A binder for this site on the DUF4865 family protein from Luteimonas fraxinea had to satisfy two kinds of chemistry at once. Exposed leucines and a proline offered greasy surface to cover, but among them lay arginines, acidic residues and histidines, which are costly to take out of water unless they are given a partner. The site also ran across helix, strand and loop, so its shape varied as much as its charge.

The target sequence: MLVTHYAIPLADAQLAEIRERIRVIGPDFDVLPGLAAKLFLLASDTPCYALYYLWRTPDALHDFLDGPRFAALCERFGRPELTHYLTRAPVLPFVPGQRLDIAPSTGTPIAGDVLLDDLRLGGRTTLRSAAHGRFEVVYVAGSHNLPATLS

The starting design, a 94-residue minibinder: MKEKIKKIIERYKDIKDIEQAVAELYVEALIDYAKEKNLELKLVSFEEREKAMKYFLKKVKEEGLEIPENMEKVIEEYIEILKELFEKKLEEEK

A model of the two together, with the target as the first chain:
């Protein structure tokens, strides 16, 4: 599946504001067409707002890039640099409150790892649940948040 | 066809960092090529990278669309890099 990532450096004063933004807008992405999941991350040490999108199809990425959600992000923060990956992961198996290490892949993957293969350079990144990981999982958008009776 | 390629150009033509813009556009060219050739994106991104970028430029010319001259130059340089990477891979497989 296709993954898109970007990160936005923050000032310390922005952390509470961005957490509130995630609370307000995060659920809108539960129903975004062609999005399997979206991971909303926040780091407080060197403040950073990081996003990972898991696309059902490449056309969903195109629609997002031309759509109002990405336009609004760019208007607020400037256009971030986008990095695209391939993954075999069908889901982002993380929940709010977990912490993640995000780093270039080393050694053998462990259960629960999400492996991201860089489409440009062939490098690999690991998303790993870790008790002292730099990033907090603030919200995970996707259809798993929707009532089952809507099928 | 012309509207699809035009939209791709419009996403990247005004990005200030031209090298970053071309790196992102390259992924769009892979996606377009994979769809048009009915190939898996993973296969294209590993074996057909140069062809995907050349196909994108060919379609731009066929549709009479314009790319900023500085961006076109960087795309051509990127194609040469992709060609060299493929040649190195073939040598490693000997």

All structures and binding effects described here, however plausible, were predicted by computation and never measured.

The starting design met the target mainly through its second helix. There the binder's Glu24 paired with target Arg79, Tyr26 lay against target Arg120, and Val27 against target His84 and Leu119. Further along, the binder's Glu28 and Ile31 met target His62, and Lys35 paired with target Asp59. The binder's Arg11, in the first helix, and Leu41, in a loop, extended the footprint. Each trial altered the best design so far, called the template, and was judged against it. Edits always refer to binder positions.

In trial 1, where A23I and R49L were made, the binder's predicted affinity fell sharply. Ala23 in the second helix and Arg49 in the third had each only grazed target Arg120. The variant could not be placed on the target with confidence, so it offered no new contacts to inspect. A branched isoleucine may have crowded the arginine, or the leucine may have removed a useful polar group, but the paired edits could not be told apart.

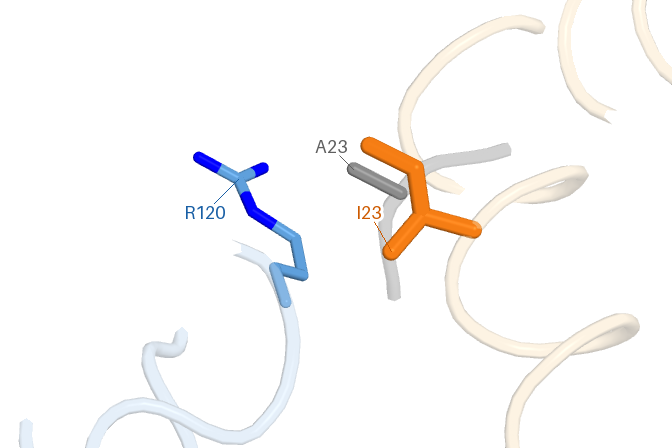
A23I beside target Arg120, with the variant laid onto the template's pose, the old side chain in gray, the new one in orange and the target in blue. Here and below, any dashes link polar atoms that lie close in one sampled model; a bond that most other predictions lack is treated as absent in the text.

For I15D with Y78M, in trial 2, the computation gave much weaker binding. The binder's Ile15, in the loop after the first helix, had rested on target Arg79, while Tyr78 in the fourth helix had just brushed target Arg120. No reliable binding arrangement emerged. Aspartate near arginine can look attractive on paper, yet it is short and has little hydrocarbon to lay along the arginine's stem. Losing the tyrosine ring could equally have been responsible.

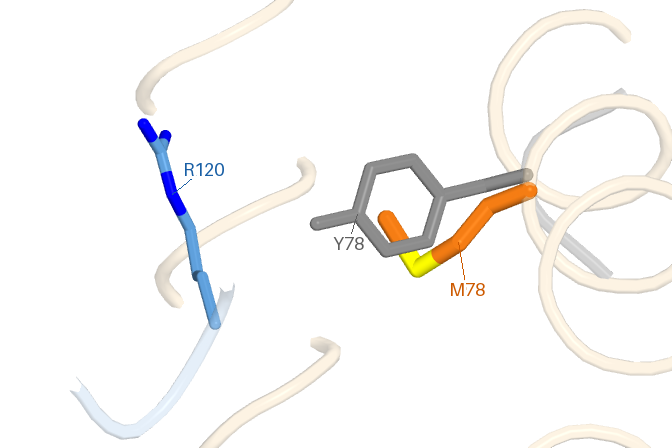
Y78M near target Arg120, with the variant overlaid on the template's pose.

Introducing R11L and A23I in trial 3 greatly decreased the predicted affinity. The binder's Arg11 had done double duty, lying against target Leu65 and forming a salt bridge with target Asp66. Leucine could in principle keep the greasy contact but not the charge pair, and the variant's position on the target was unresolved. Because A23I was again present, the loss could not be assigned to position 11 alone.

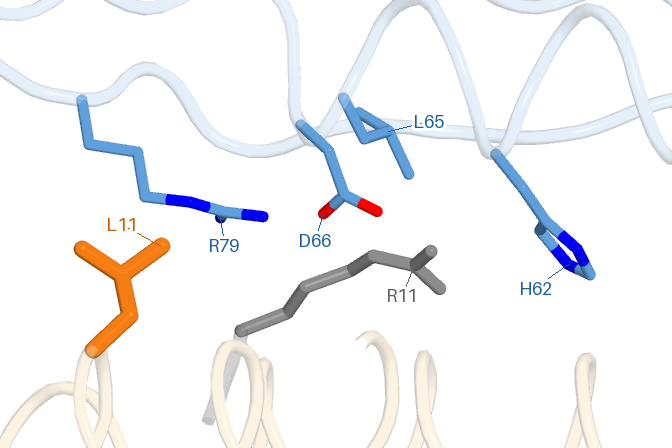
R11L with target His62, Leu65, Asp66 and Arg79, shown on the template's pose.

In trial 4, the modelled interaction of the R11N and Y26W variant lost a great deal of strength against the template. Asparagine is polar, but lacks the reach and charge that Arg11 had brought to target Asp66. Tryptophan put a larger ring where the binder's Tyr26 had rested on target Arg120, possibly more than the space allowed. With no dependable model of the complex, both explanations remained conjecture.

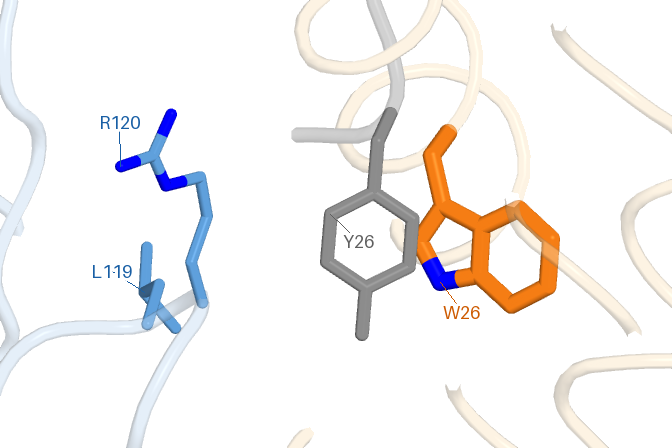
Y26W beside target Leu119 and Arg120, superimposed on the template's pose.

Against the template, the I15M and L43N variant of trial 5 won on predicted affinity. The binder's Met15 lay on target Arg79 as isoleucine had, and loop position 43 made no lasting contact as either leucine or asparagine. The new contact appeared elsewhere, between the binder's Ile81 in the fourth helix and target Leu121. Flexible methionine may have let the binder settle a little differently, but the contacts at the edited positions did not explain the gain. Both edits were carried into the new template.

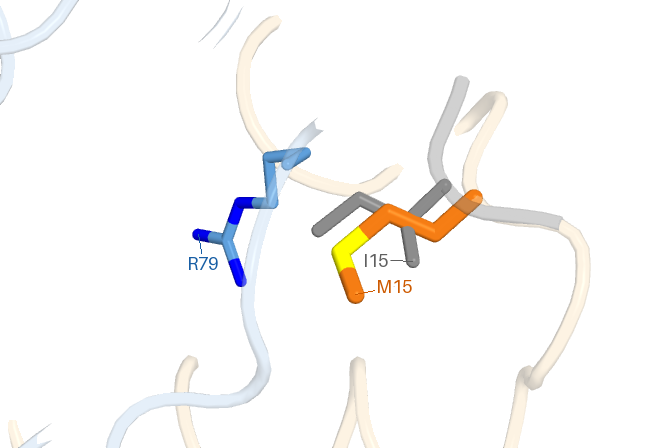
I15M against target Arg79.

Binding after E24V and L41F, in trial 6, was predicted to be greatly reduced. The binder's Glu24 had formed a salt bridge with target Arg79, hydrogen-bonded to the backbone of target Leu82 and lain against that same residue. Valine can supply neither polar interaction. Phenylalanine, meanwhile, added a rigid ring where the binder's Leu41 had met target Leu86. The variant had no convincing placement, and the lost glutamate was a plausible cause, though an unproven one.

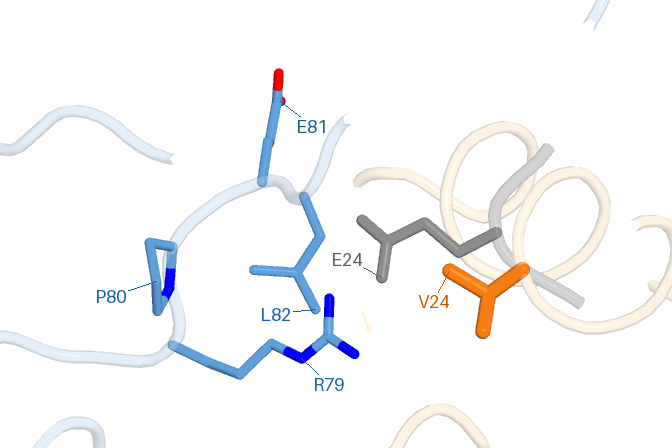
E24V with target Arg79, Pro80, Glu81 and Leu82, laid onto the template's pose.

Where R11L and V27A were combined, in trial 7, the computed affinity dropped steeply, and the complex could not be modelled with confidence. The binder's Val27 had sat in the middle of the interface against target His84 and Leu119. Trimming it to alanine would be expected to leave a gap there, on top of the salt bridge to target Asp66 given up with Arg11.

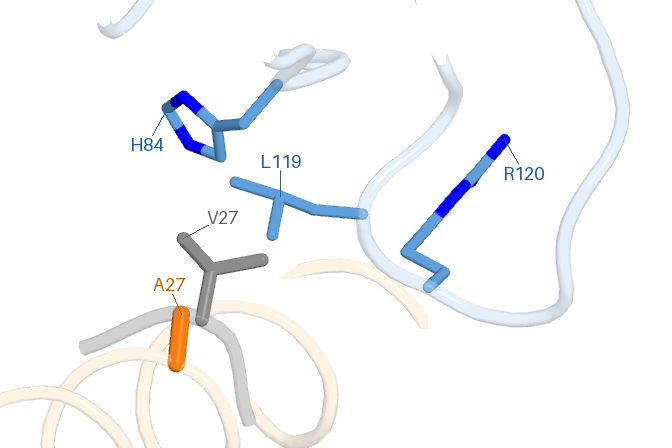
V27A near target His84, Leu119 and Arg120, overlaid on the template's pose.

The calculation for R11T with K35Y, in trial 8, gave far weaker binding. These edits removed the positive charges that had paired with the acidic side of a target helix, Arg11 with target Asp66 and Lys35 with target Asp59. No trustworthy arrangement replaced the old one. Leucine, asparagine and threonine at position 11 had now all accompanied large predicted losses, which suggested a need for a long, positive side chain, although each had come with a second edit.

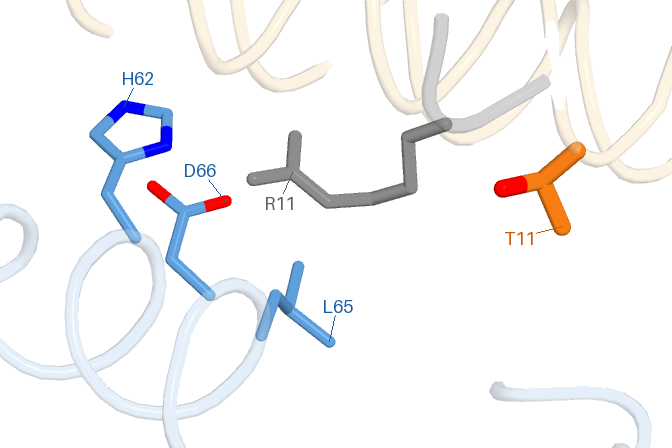
R11T with target His62, Leu65 and Asp66, placed on the template's pose.

Introducing Y26F and F46W in trial 9 increased the predicted affinity. The binder's Phe26 kept the contact with target Arg120, so that contact did not require the tyrosine hydroxyl. In the third helix, Phe46 had made no consistent contact, whereas Trp46 reached target Leu121 and Gly122. Glycine has no side chain, so a broad ring can lie close to its backbone, and this added coverage may have helped. The binder's Asp32 also gained a hydrogen bond to target His62, and Leu41 now touched target Pro58. The edits shared the credit, and both entered the template.

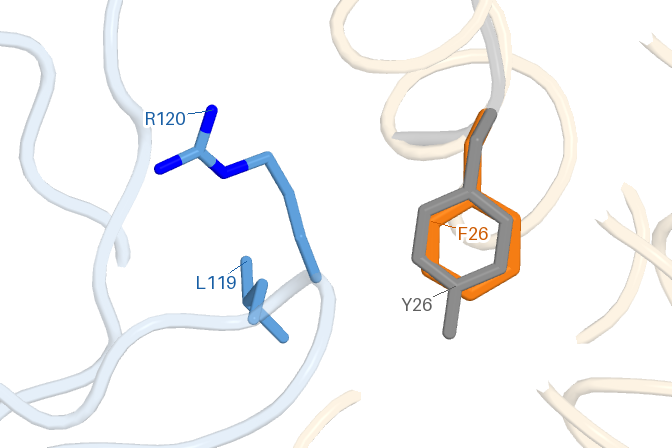
Y26F beside target Leu119 and Arg120.

In trial 10, the interaction of the D32K and I81R variant was predicted to lose strength against the template. The binder's Asp32 had hydrogen-bonded to target His62, but Lys32 found no steady partner. Ile81, by then only lightly touching target Leu121, became an arginine close to target Arg120, where like charges probably repelled. The binder's Lys4 lost its salt bridge to target Asp59, and Glu28 and Ile31 no longer packed against target His62. A new salt bridge from the binder's Lys7 to target Asp66 and a contact from Tyr78 to target Arg120 apparently did not compensate.

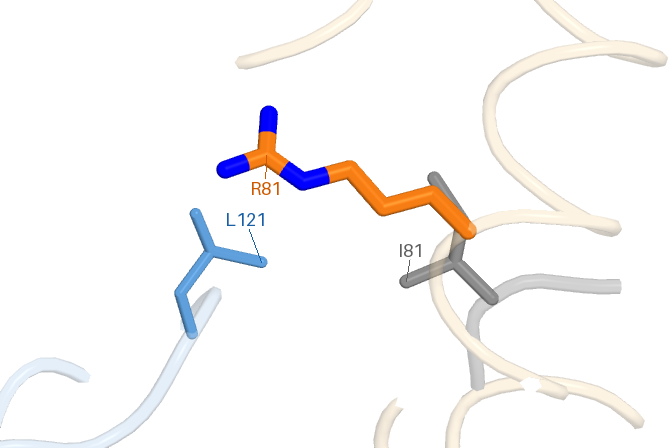
I81R near target Leu121.

Against the template, the K4S and Y78F variant of trial 11 lost heavily on predicted affinity. The binder's Lys4, in the first helix, had paired with target Asp59 and lain against target His62, while Tyr78 rested on target Leu121. Serine was uncharged and probably too short to do the lysine's work, and phenylalanine kept the ring but dropped its hydroxyl. The variant's placement was too uncertain to show which mattered.

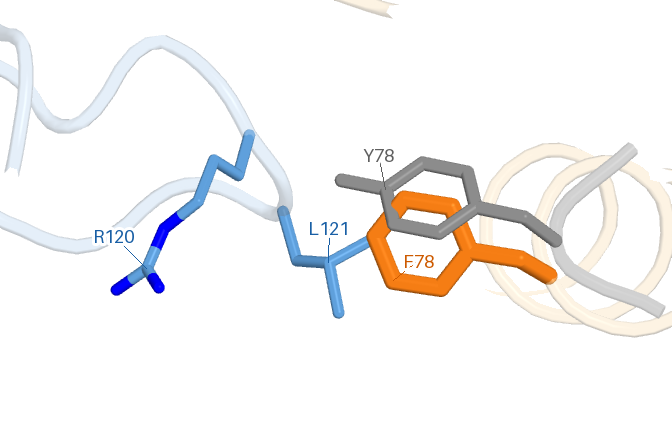
Y78F near target Arg120 and Leu121, superimposed on the template's pose.

Modelled binding after L41K and K42E, in trial 12, was much reduced, and no credible complex was obtained. The binder's Leu41 had covered target Pro58 and Leu86, while its loop neighbour Lys42 had only skimmed that leucine. Lysine at 41 would bring a charge onto a nonpolar patch, which is usually costly, though the charge reversal at 42 could not be excluded on this trial alone.

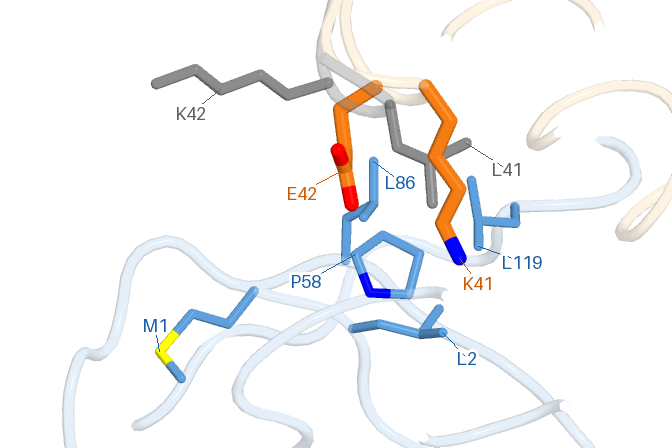
L41K and K42E with target Met1, Leu2, Pro58, Leu86 and Leu119, laid onto the template's pose.

Where L41A and Y78W were made, in trial 13, predicted affinity again fell a long way. Alanine would leave much of target Pro58 and Leu86 uncovered, and tryptophan would need more room than the binder's Tyr78 had occupied against target Leu121. No firm placement was available to check either idea. Still, larger, charged and smaller replacements for Leu41 had all appeared in much poorer variants, consistent with a close fit for leucine.

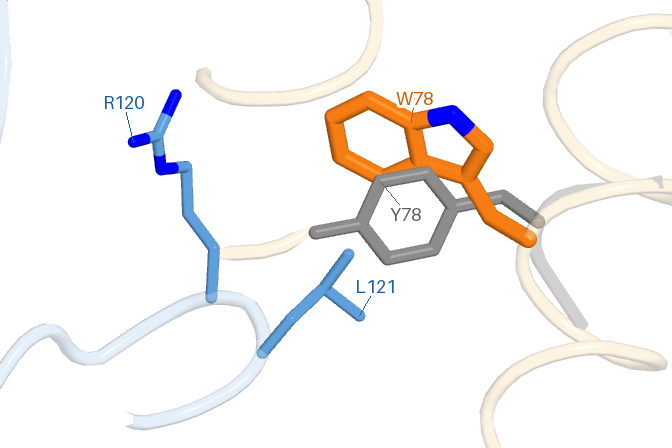
Y78W near target Arg120 and Leu121, shown on the template's pose.

Much weaker binding was computed for F26Y with Y78L in trial 14, with no reliable model of the complex. The first edit restored the original tyrosine beside target Arg120, and the second removed the aromatic ring from target Leu121. Tyr26 had been compatible with docking in earlier templates, so suspicion fell more on Leu78, although the tyrosine might have suited the Trp46 background less well. Methionine, phenylalanine, tryptophan and leucine had each failed to improve on Tyr78, always alongside another edit.

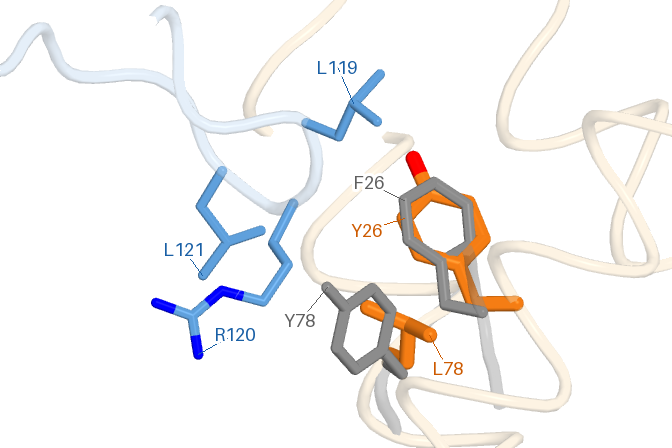
F26Y and Y78L with target Leu119, Arg120 and Leu121, overlaid on the template's pose.

Introducing A23S and K42E in trial 15 raised the predicted affinity. The binder's Ala23, which in this template lay against target Arg120, became a serine that hydrogen-bonded to it. A small polar group seemed to suit a spot where bulky isoleucine had twice accompanied a large loss. The binder's Glu42 hydrogen-bonded to the backbone of target Met1 and lay more fully on target Leu86 than lysine had. Neither edit was isolated, but the presence of K42E here pointed to L41K as the likelier problem in trial 12. Both edits were kept.

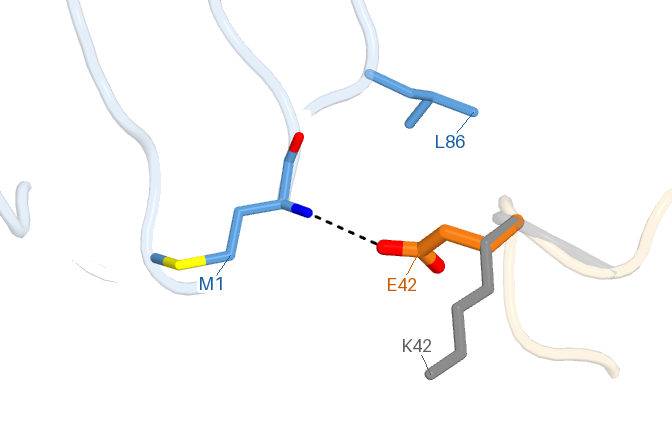
K42E with target Met1 and Leu86.

That variant was the best design overall, carrying I15M, A23S, Y26F, K42E, L43N and F46W. Its interface was modelled with confidence, and its predicted binding was far better than that of the starting design.

Its sequence: MKEKIKKIIERYKDMKDIEQAVSELFVEALIDYAKEKNLELENVSWEEREKAMKYFLKKVKEEGLEIPENMEKVIEEYIEILKELFEKKLEEEK

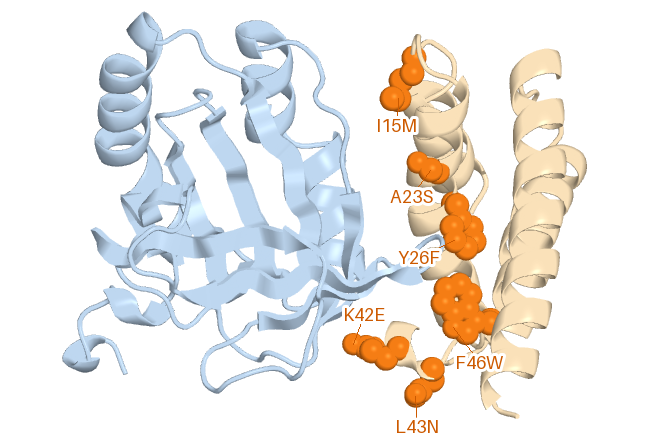
The whole final complex, with the target in pale blue, the binder in pale orange and the side chains that differ from the start as orange spheres.

The predictions favored a binder whose second helix matched the target's mixed chemistry: an acid at 24 for target Arg79 and the Leu82 backbone, hydrogen-bonding acids at 28 and 32 for target His62, and compact nonpolar residues at 27 and 31. Long positive side chains at binder positions 4, 11 and 35 answered target Asp59 and Asp66, and methionine at 15 lay along target Arg79. Around target Arg120 and Leu121, the preferred binder had a small polar residue at 23, phenylalanine at 26, tryptophan at 46, tyrosine at 78 and a nonpolar residue at 81. Leucine at 41 covered target Pro58 and Leu86, with glutamate at 42 reaching the target's Met1 backbone. Bearing in mind that every edit was tested as part of a pair, the predictions argued against removing the salt bridges, adding bulk at 23, shrinking 27, replacing Leu41 or Tyr78, and placing a positive charge at 81, close to target Arg120.